# A nanobody interface with a Staphylococcus phage head-tail adapter protein

The nanobody covered a surface of the Staphylococcus phage head-tail adapter protein where several strands met short helical segments and their connecting loops. This surface mixed aliphatic and aromatic side chains with charged residues and accessible backbone.

Target sequence: MAYHFNNKIKIVERVSSGPMPDSYKEKLIAKPWSDIKTIRGNEFIGSGLTASEIPVRFIIRYREGITASQRIKWKDLDFYIESVQNDNGLNRTLTIYAKAYK

Starting nanobody (VHH) sequence: EVQLVESGGGLVQPGGSLTLSCAASGFSSDILISAWYRQAPGKKRELVAGVILGVFPRYMDSVKGRFTISRDNAKNSVYLQMNSLRAEDTAVYYCAAIEFGGPDQMYWGQGTLVTVSS

A model of the two together, with the target as the first chain:
Amino acid sequence: MAYHFNNKIKIVERVSSGPMPDSYKEKLIAKPWSDIKTIRGNEFIGSGLTASEIPVRFIIRYREGITASQRIKWKDLDFYIESVQNDNGLNRTLTIYAKAYK
Amino acid sequence: EVQLVESGGGLVQPGGSLTLSCAASGFSSDILISAWYRQAPGKKRELVAGVILGVFPRYMDSVKGRFTISRDNAKNSVYLQMNSLRAEDTAVYYCAAIEFGGPDQMYWGQGTLVTVSS
């Protein structure tokens, strides 16, 4: 399977930033190049628009330290991570299953 | 109140170009999907192009390479650039949108007529 790692993304983690209980800031974990996939065109065009959440997959080269507690920023969009898969267990690529949120 | 207002339709010769615009207002949250549909006389309304999450364009096969959909988040507007127009593109074109986090409800504009004729 050929990937096109041509989208720069940010992977961040929300961390406590002070003594107040709701004091948080984002820690940058990585800025990898990613291939990015969502529903295919024939599924979109043929079925019309029915939506609540659109799944997005970010495919990056393997690296340690990427977890489902982290979040992805890409363009002006924020994504929470549902799962991280080491593709075929081979340490070559990670597939990150994510969804946009507001 | 939520409104989608189309503009830019008109009469154009085959091979010509038009740009359709759709201005959105009254939405309480961000738009998840923006789309253009069209309906020719005597035919069912069909999805022409859409933008998923503001960043993933999708097109029906017969318009690929000729039409381009784009979105301007600052103006809360979506555009359809139509090039190399053909008689079969004659239709009323409707703007449509779905909100983030809201009910699964598609909002529609009132449509703008595109006529491709000699």

The structures and binding outcomes described here were all computed, not measured. Residues are numbered sequentially along each chain, rather than by an antibody scheme. At each step, a script introduced mutations into the parent sequence, meaning the best design up to that point.

## CDR1 and CDR3 around target Leu49

The first step was Ile33Leu + Asp104Gly + Met106Leu. Binder Ile33 had rested against target Phe44 and Leu49, Met106 had shared target Leu49, and Asp104 had grazed target Ala51 and Ser52. This set was predicted to underperform the parent sequence. No reliable bound arrangement emerged, so the contacts could not show which mutation was responsible.

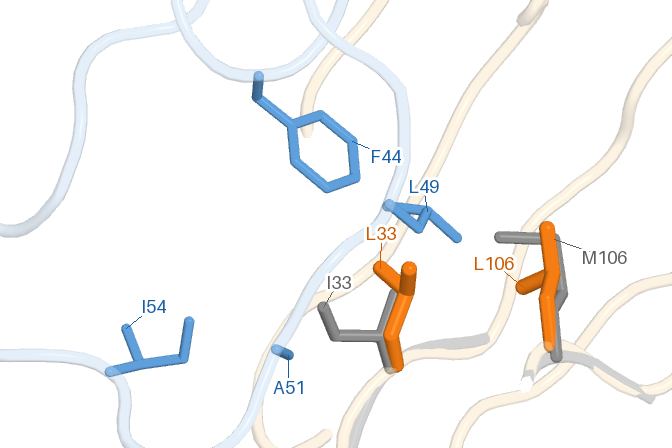
Ile33Leu and Met106Leu are overlaid on the parent pose near target Phe44 and Leu49, with old side chains gray, new ones orange and target residues blue. In every panel, a dashed line is a polar contact in that particular model; the discussion ignores those that don't recur across predictions.

Next came Phe100Trp + Pro103Ile + Asp104Gly + Met106Leu. Binder Phe100 had lain against target Ala100 and Lys102, Pro103 had lacked a stable contact, and the other two sat as before. The combination favored predicted binding and became the parent sequence. Binder Trp100 added target Tyr101 to its partners, Leu106 kept target Leu49, and Ile103 and Gly104 made little or no contact. The larger indole plausibly covered more surface, although it was not tested alone. Acceptance of the two repeated mutations cast suspicion on Ile33Leu in the first step.

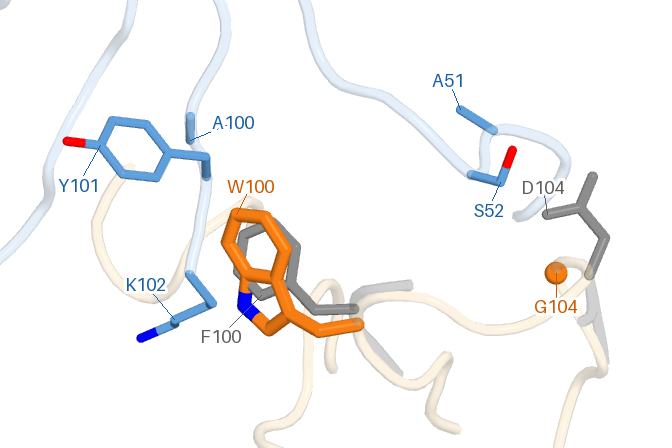
Phe100Trp and Asp104Gly are shown with target Ala51, Ser52, Ala100, Tyr101 and Lys102.

## The target strands and the Phe44 helix

Leu32Lys + Leu53Ile + Phe56Gln altered three hydrophobic residues. Binder Leu32 had contacted target Ser52 and Ile54, Leu53 had met target Ile54 and Ala100, and Phe56 had covered target Ile36, Thr38, Val56 and Trp74. Predicted binding strength was far lower than for the parent sequence, and the variant could not be placed with confidence. Putting a charge and an amide against largely nonpolar surface was a likely cause.

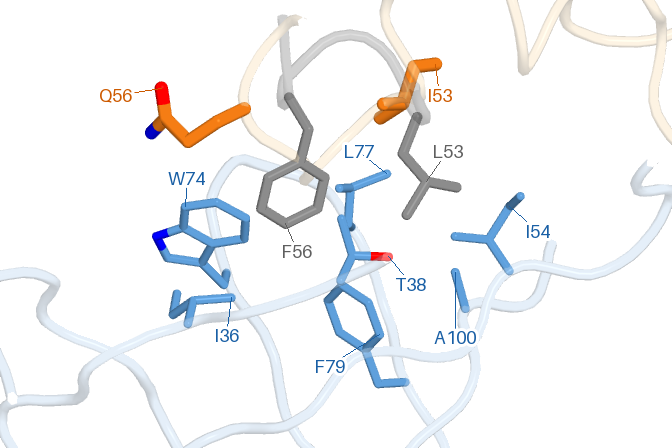
Phe56Gln and Leu53Ile are overlaid on the parent pose beside target Ile36, Thr38, Ile54 and Trp74.

Leu53Ile + Arg58Tyr + Tyr59Lys again changed the residue next to target Ile54. Binder Arg58 had hydrogen-bonded to the backbone of target Ile39 and leaned on Gly41 and Phe44, while Tyr59 had skimmed target Ile45. Under these mutations, the interface was expected to become much weaker. No dependable pose was found. Loss of the arginine's hydrogen bond may have mattered, as may the β-branched Ile53 shared with the preceding step.

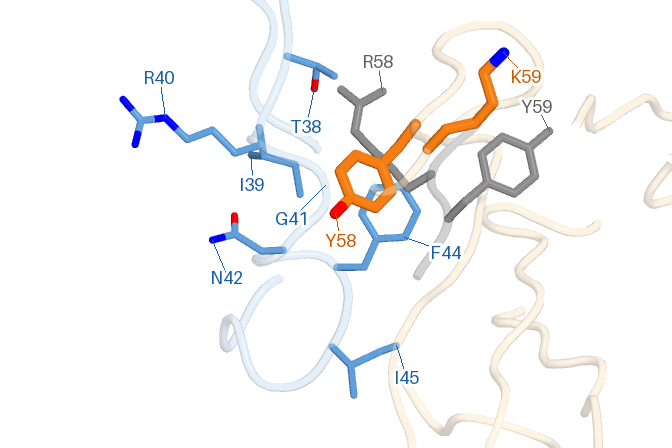
Arg58Tyr and Tyr59Lys are shown with target Ile39, Gly41, Phe44 and Ile45.

In Ile33Leu + Ile98Ala + Trp100Phe + Gly104Asn, both isoleucines had contacted target Leu49, Trp100 had covered target Ala100 through Lys102, and Gly104 had brushed target Ser52. The mutations left the nanobody a far weaker predicted binder, with no settled pose. Smaller side chains at binder positions 98 and 100 may have thinned the packing, but their effects could not be separated from the others.

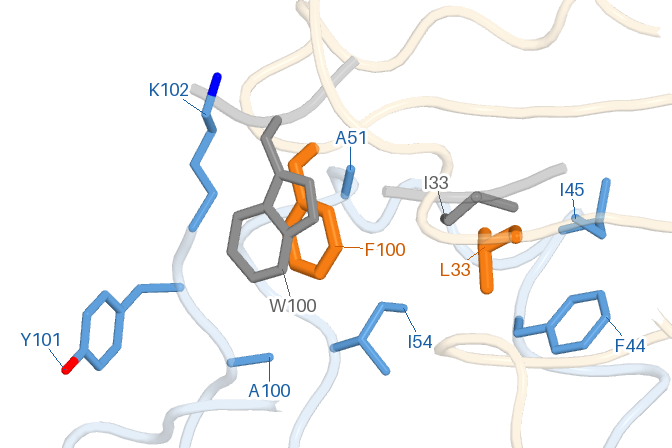
Trp100Phe and Ile33Leu appear with target Phe44, Ala100, Tyr101 and Lys102.

Asp30Asn + Gly50Asp + Gly102Leu followed. Binder Asp30 had formed a salt bridge with target Lys102, while Gly50 and Gly102 had lightly touched target Phe44 and Ser52, respectively. The set was predicted to underperform the parent sequence by a wide margin, and its placement was uncertain. Neutralizing the salt bridge and placing a carboxylate beside an aromatic ring were both plausible costs.

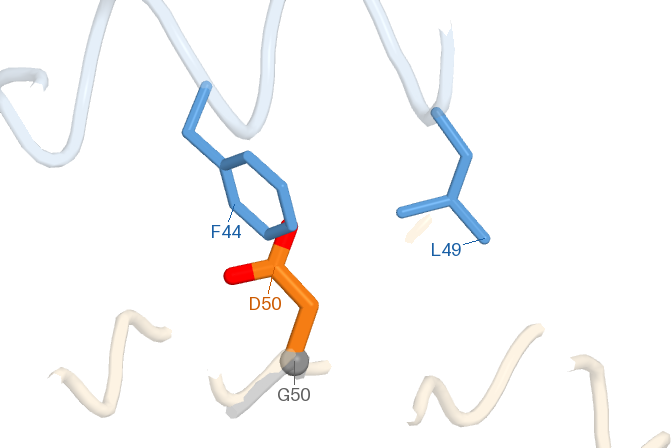
Gly50Asp is overlaid on the parent pose near target Phe44 and Leu49.

Asp30Gly + Ile33Thr + Phe56Pro replaced the binder's partners for target Lys102, for Phe44 and Leu49, and for the strand patch around Trp74. It strongly disfavored predicted binding and gave no trustworthy complex. The variant probably gave up both charge pairing and hydrophobic coverage, and proline may also have distorted CDR2.

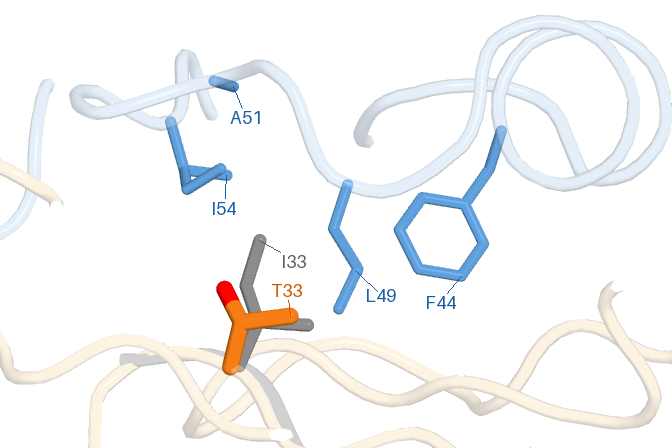
Ile33Thr is overlaid on the parent pose among target Phe44, Leu49, Ala51 and Ile54.

## CDR2 between target Trp74 and Gly41

In Val55Trp + Ile98Ser + Gln105Lys, binder Val55 had contacted target Trp74, Lys75 and Leu77, Ile98 had met target Leu49, and Gln105 had had no regular partner. Computed binding strength was higher than for the parent sequence, and all three mutations were carried forward. Binder Trp55 kept the valine's partners and added a hydrogen bond to target Asp76, whereas Ser98 only grazed target Leu49 and Lys105 stayed free. A broad ring with a hydrogen-bond donor may have outweighed the packing lost elsewhere, including that of binder Arg58 against target Phe44.

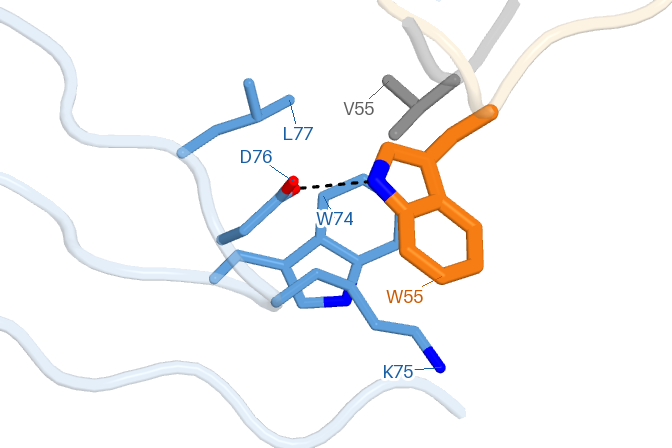
Val55Trp is shown with target Trp74, Lys75, Asp76 and Leu77.

Gly50Tyr + Gly102Gln added side chains where the binder had only skimmed target Phe44 and Thr50. The modelled interface became far weaker. Binder Tyr50 hydrogen-bonded to the backbone of target Gly41 and Asn42 and lay against Gly41 and Ile45, while Gln102 made marginal contacts. However, the pose shifted, separating binder Leu47 from target Ile45 and binder Ile52 from target Phe44. The tyrosine may have won its contacts by displacing a better overall fit.

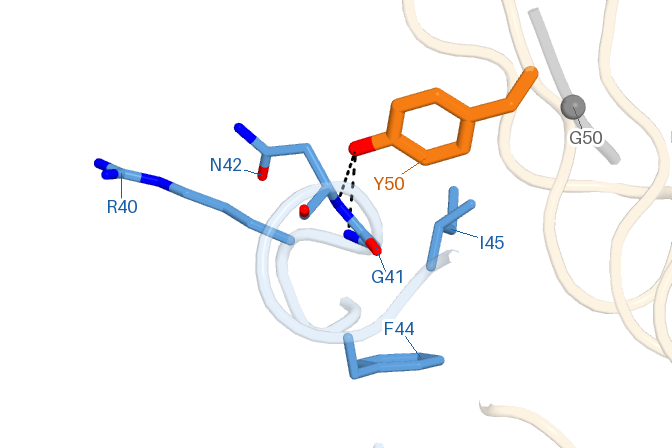
Gly50Tyr is shown beside target Gly41, Asn42, Phe44 and Ile45.

The next step was Leu32Ala + Ile33Tyr + Arg58Glu. Binder Leu32 had contacted target Thr50, Ala51 and Ile54, Ile33 had met target Phe44 and Leu49, and Arg58 had bonded to the backbone of target Ile39. The mutations left the nanobody a stronger predicted binder and were retained. In a shifted pose, binder Tyr33 lay along target Gly41, Phe44 and Ile45, and Ala32 scarcely reached target Ala51. Binder Glu58 formed a salt bridge with target Arg40 and a hydrogen bond to the Gly41 backbone. Aromatic coverage of the helix and complementary charge could both have contributed.

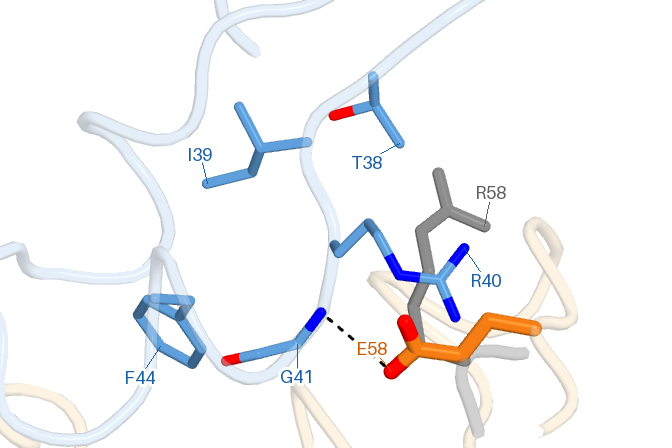
Arg58Glu is shown with target Ile39, Arg40 and Gly41.

## The target loop from Gly46 to Thr50 and its neighbors

In Tyr33Leu + Ile52Leu + Ile103Leu, binder Tyr33 had covered the target helix, Ile52 had contacted target Thr38, Arg40, Gly41 and Ile54, and Ile103 had met target Gly48. The set roughly matched the parent sequence in predicted binding and was not adopted. Binder Leu33 kept target Phe44 and Ile45, Leu52 met target Ile39, Phe44 and Ile54, and Leu103 made a backbone hydrogen bond with target Gly48. Gains apparently balanced losses, which included the backbone bond between binder Gly104 and target Leu49.

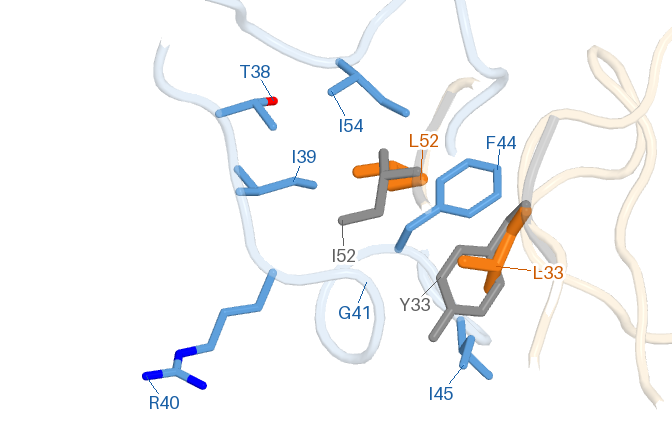
Ile52Leu and Tyr33Leu appear with target Ile39, Phe44, Ile45 and Ile54.

Gly101Leu + Gly102Tyr replaced two CDR3 glycines, the first without a stable contact and the second at the fringe of target Leu49, Thr50 and Ala51. The pair favored predicted binding and entered the parent sequence. Both new side chains only brushed the target, so their own contacts explained little. Nearby, binder Trp100 gained hydrogen bonds to the target Ala51 backbone and to Ser52, and Ile103 now lay across target Phe44, Leu49, Thr50, Ala51 and Ile54. Replacing flexible glycines may have encouraged a better-fitting loop shape.

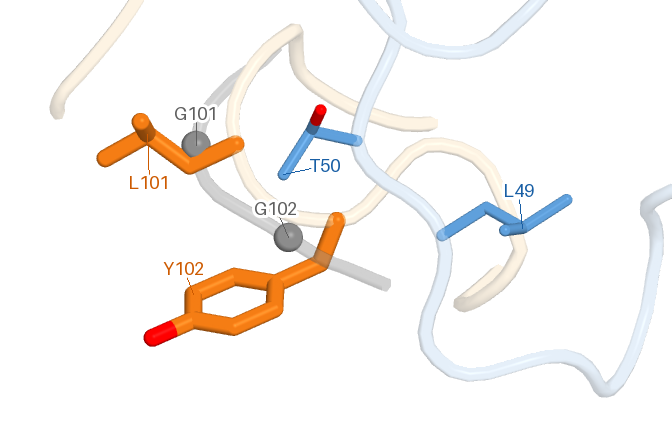
Gly102Tyr and Gly101Leu are shown with target Leu49 and Thr50.

## The target patches at Asp76 and Lys102

In Trp55Glu + Gly104Val, binder Trp55 had spanned target Trp74 through Leu77 and bonded to Asp76, while Gly104 had shared a backbone hydrogen bond with target Gly46. Predicted binding strength fell far below that of the parent sequence, and no pose was convincing. Glutamate may have been repelled by target Asp76, and valine may have strained a turn suited to glycine.

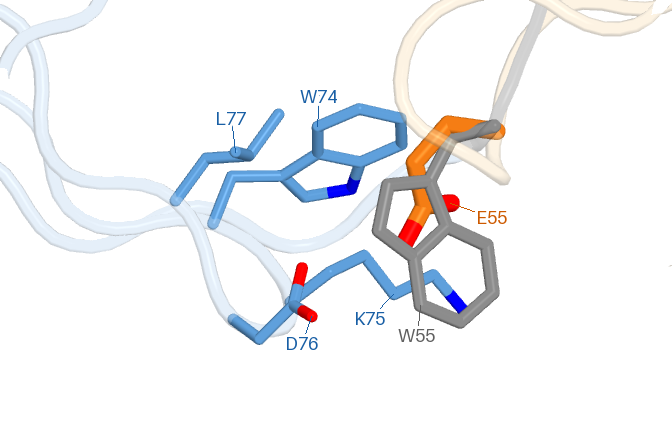
Trp55Glu is overlaid on the parent pose beside target Trp74, Lys75, Asp76 and Leu77.

Tyr33Leu + Trp55Val + Ile103Pro + Gly104Asn changed those two positions along with binder Tyr33, on the target helix, and Ile103, whose backbone had bonded to target Leu49. The interface was predicted to become much weaker. Binder Leu33 no longer reached target Gly41, and Val55, Pro103 and Asn104 each lacked the hydrogen bond of the residue it replaced. Valine has no side-chain donor and proline no backbone NH, so several losses probably accumulated.

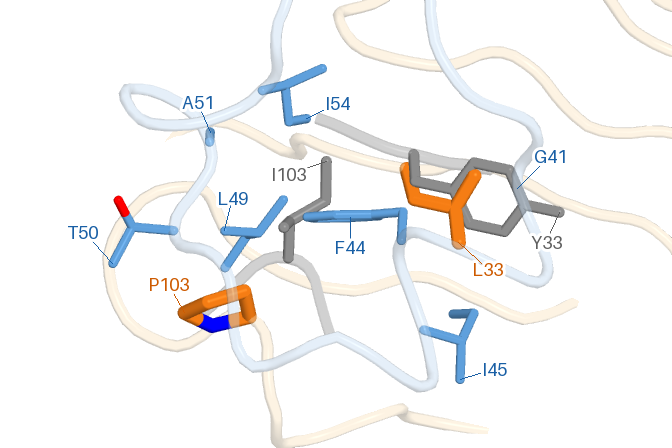
Ile103Pro and Tyr33Leu appear with target Gly41, Phe44, Ile45, Leu49 and Thr50.

In Tyr33Glu + Tyr59Phe + Trp100Leu, binder Tyr33 had covered target Phe44 and its neighbors, and Tyr59 had grazed target Arg40. Binder Trp100 had engaged target Ala51, Ser52, Leu77 and Ala100 through Lys102. The mutations left a far weaker predicted binder whose position could not be resolved. Likely causes were a charge against the hydrophobic helix face and a leucine too small to replace the indole.

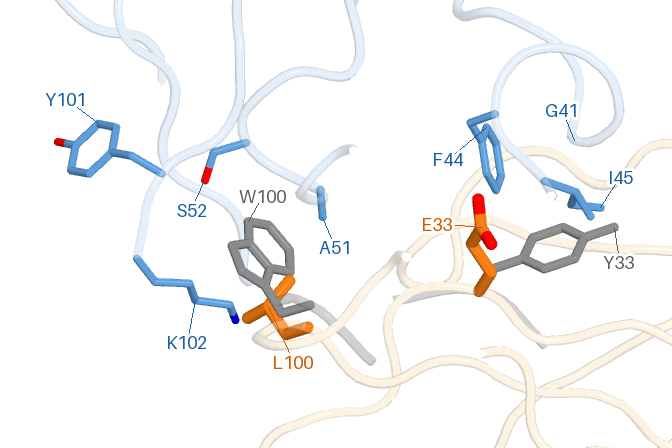
Trp100Leu and Tyr33Glu are overlaid on the parent pose near target Phe44, Ile45, Ala51, Ser52 and Tyr101.

Asp30Arg + Leu53His + Tyr59Asn + Leu101Val came next. Binder Asp30 had paired with target Lys102, Leu53 had rested on target Ile54, and the other two had made only glancing contacts. The set was computed to underperform the parent sequence substantially. Binder Arg30 hardly reached target Lys102, His53 lay against target Leu77, and Trp100 lost its contacts with target Ser52 and Leu77. Exchanging a salt bridge for like charges probably contributed, and histidine may have disturbed the tryptophan's packing.

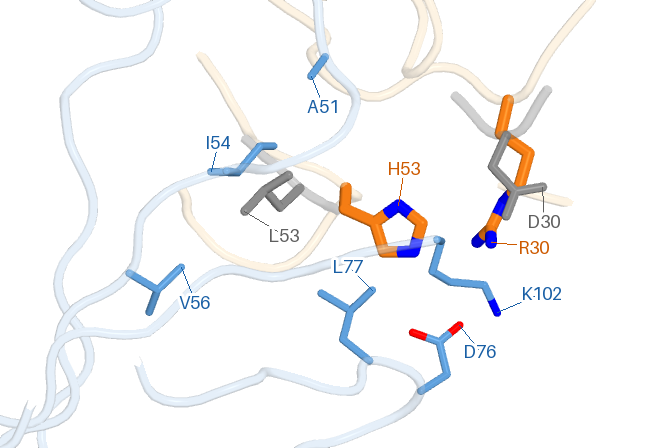
Leu53His and Asp30Arg are shown with target Ile54, Leu77 and Lys102.

## CDR2 and its neighbors across the helix and strands

Tyr33Leu + Trp55Tyr + Glu58Gln altered the binder's contacts with the target helix face, the Asp76 patch and the Gly41 backbone, respectively. It strongly disfavored predicted binding. Binder Tyr55 nevertheless reproduced the tryptophan's contacts, and Gln58 bonded to the backbone of target Ile39 and Gly41. Binder Leu33 kept only target Phe44, the pose moved, and Trp100 lost target Ala51. Because Leu33 had been tolerated in one earlier combination, the cost may have come from this wider rearrangement.

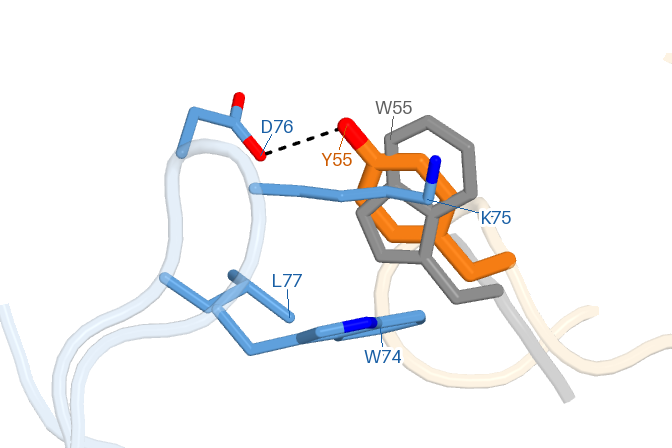
Trp55Tyr is shown with target Trp74, Lys75, Asp76 and Leu77.

Ile52Leu + Trp55Val + Trp100Phe + Ile103Pro changed binder Ile52, which had contacted target Arg40 and Phe44, and restored three starting residues at positions bonded to target Asp76, Ser52 and Leu49. Predicted binding strength was lower than for the parent sequence. Binder Leu52 met target Ile39, Phe44 and Ile54, and Phe100 kept the backbone bond to target Ala51. The three reverted positions, however, lost their bonds to target Asp76, Ser52 and Leu49. The remaining packing and a new bond from binder Gly104 to target Leu49 seemingly compensated only in part.

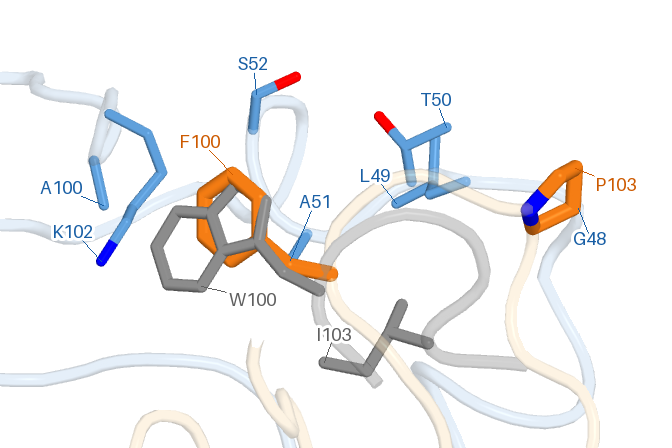
Trp100Phe and Ile103Pro appear with target Gly48, Thr50, Ala51, Ser52 and Lys102.

In Ile52Tyr + Leu53Met + Phe56Val, binder Ile52 had met target Arg40 and Phe44, Leu53 had met target Ile54, and Phe56 had covered target Ile36, Thr38 and Trp74. The interface was expected to become far weaker, and no reliable complex was obtained. Tyrosine may have crowded the helix while valine left the strand patch underfilled.

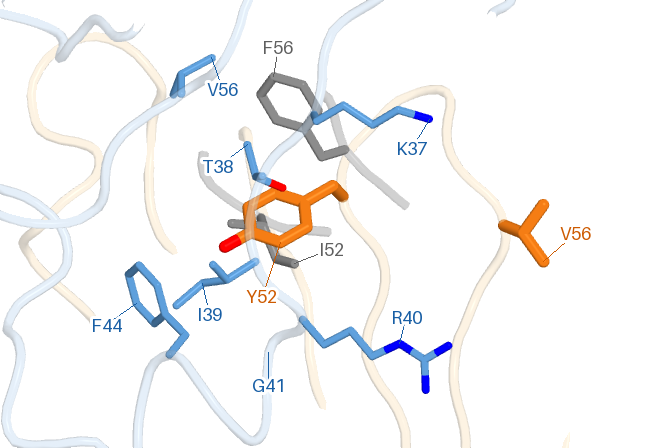
Ile52Tyr and Phe56Val are shown with target Thr38, Arg40, Phe44 and Val56.

## The interface as a whole

The best design arose at the Gly101Leu + Gly102Tyr step. It was predicted to bind far better than the starting nanobody, with a confidently modelled interface. In total it carried Leu32Ala + Ile33Tyr + Val55Trp + Arg58Glu + Ile98Ser + Phe100Trp + Gly101Leu + Gly102Tyr + Pro103Ile + Asp104Gly + Gln105Lys + Met106Leu.

Final sequence: EVQLVESGGGLVQPGGSLTLSCAASGFSSDIAYSAWYRQAPGKKRELVAGVILGWFPEYMDSVKGRFTISRDNAKNSVYLQMNSLRAEDTAVYYCAASEWLYIGKLYWGQGTLVTVSS

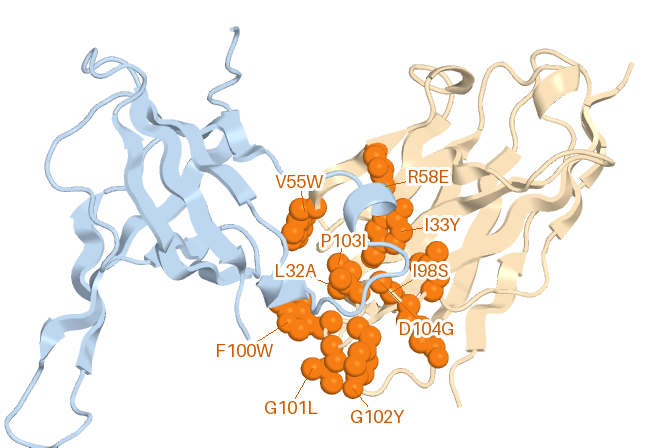
The final complex is shown with the target pale blue, the binder pale orange and the side chains that differ from the start as orange spheres.

Because mutations always came in groups, preferences at single positions remained inferences. The predictions favored tryptophan at binder position 55, against target Trp74 through Leu77, and at position 100, between target Ala51 and the C-terminus. Each combined broad packing with hydrogen bonding. They also favored binder Phe56 on the strands, Tyr33 on the helix, and aliphatic side chains at positions 52, 53 and 103. Around this core, the preferred design placed binder Asp30 opposite target Lys102, Glu58 at the target Gly41 backbone and framework Arg71 opposite target Asp76. In CDR3, the predictions favored larger residues at positions 101 and 102 together, with Ile103 and Gly104 bonding to the backbone of the target loop.

The predictions disfavored combinations that put charge against hydrophobic surface at binder positions 32 and 33, or set like charges opposite target Asp76 and Lys102. The same held for sets that added a side chain at binder Gly50, returned proline to position 103, replaced Leu53 or either interface tryptophan, or removed the ring of Phe56.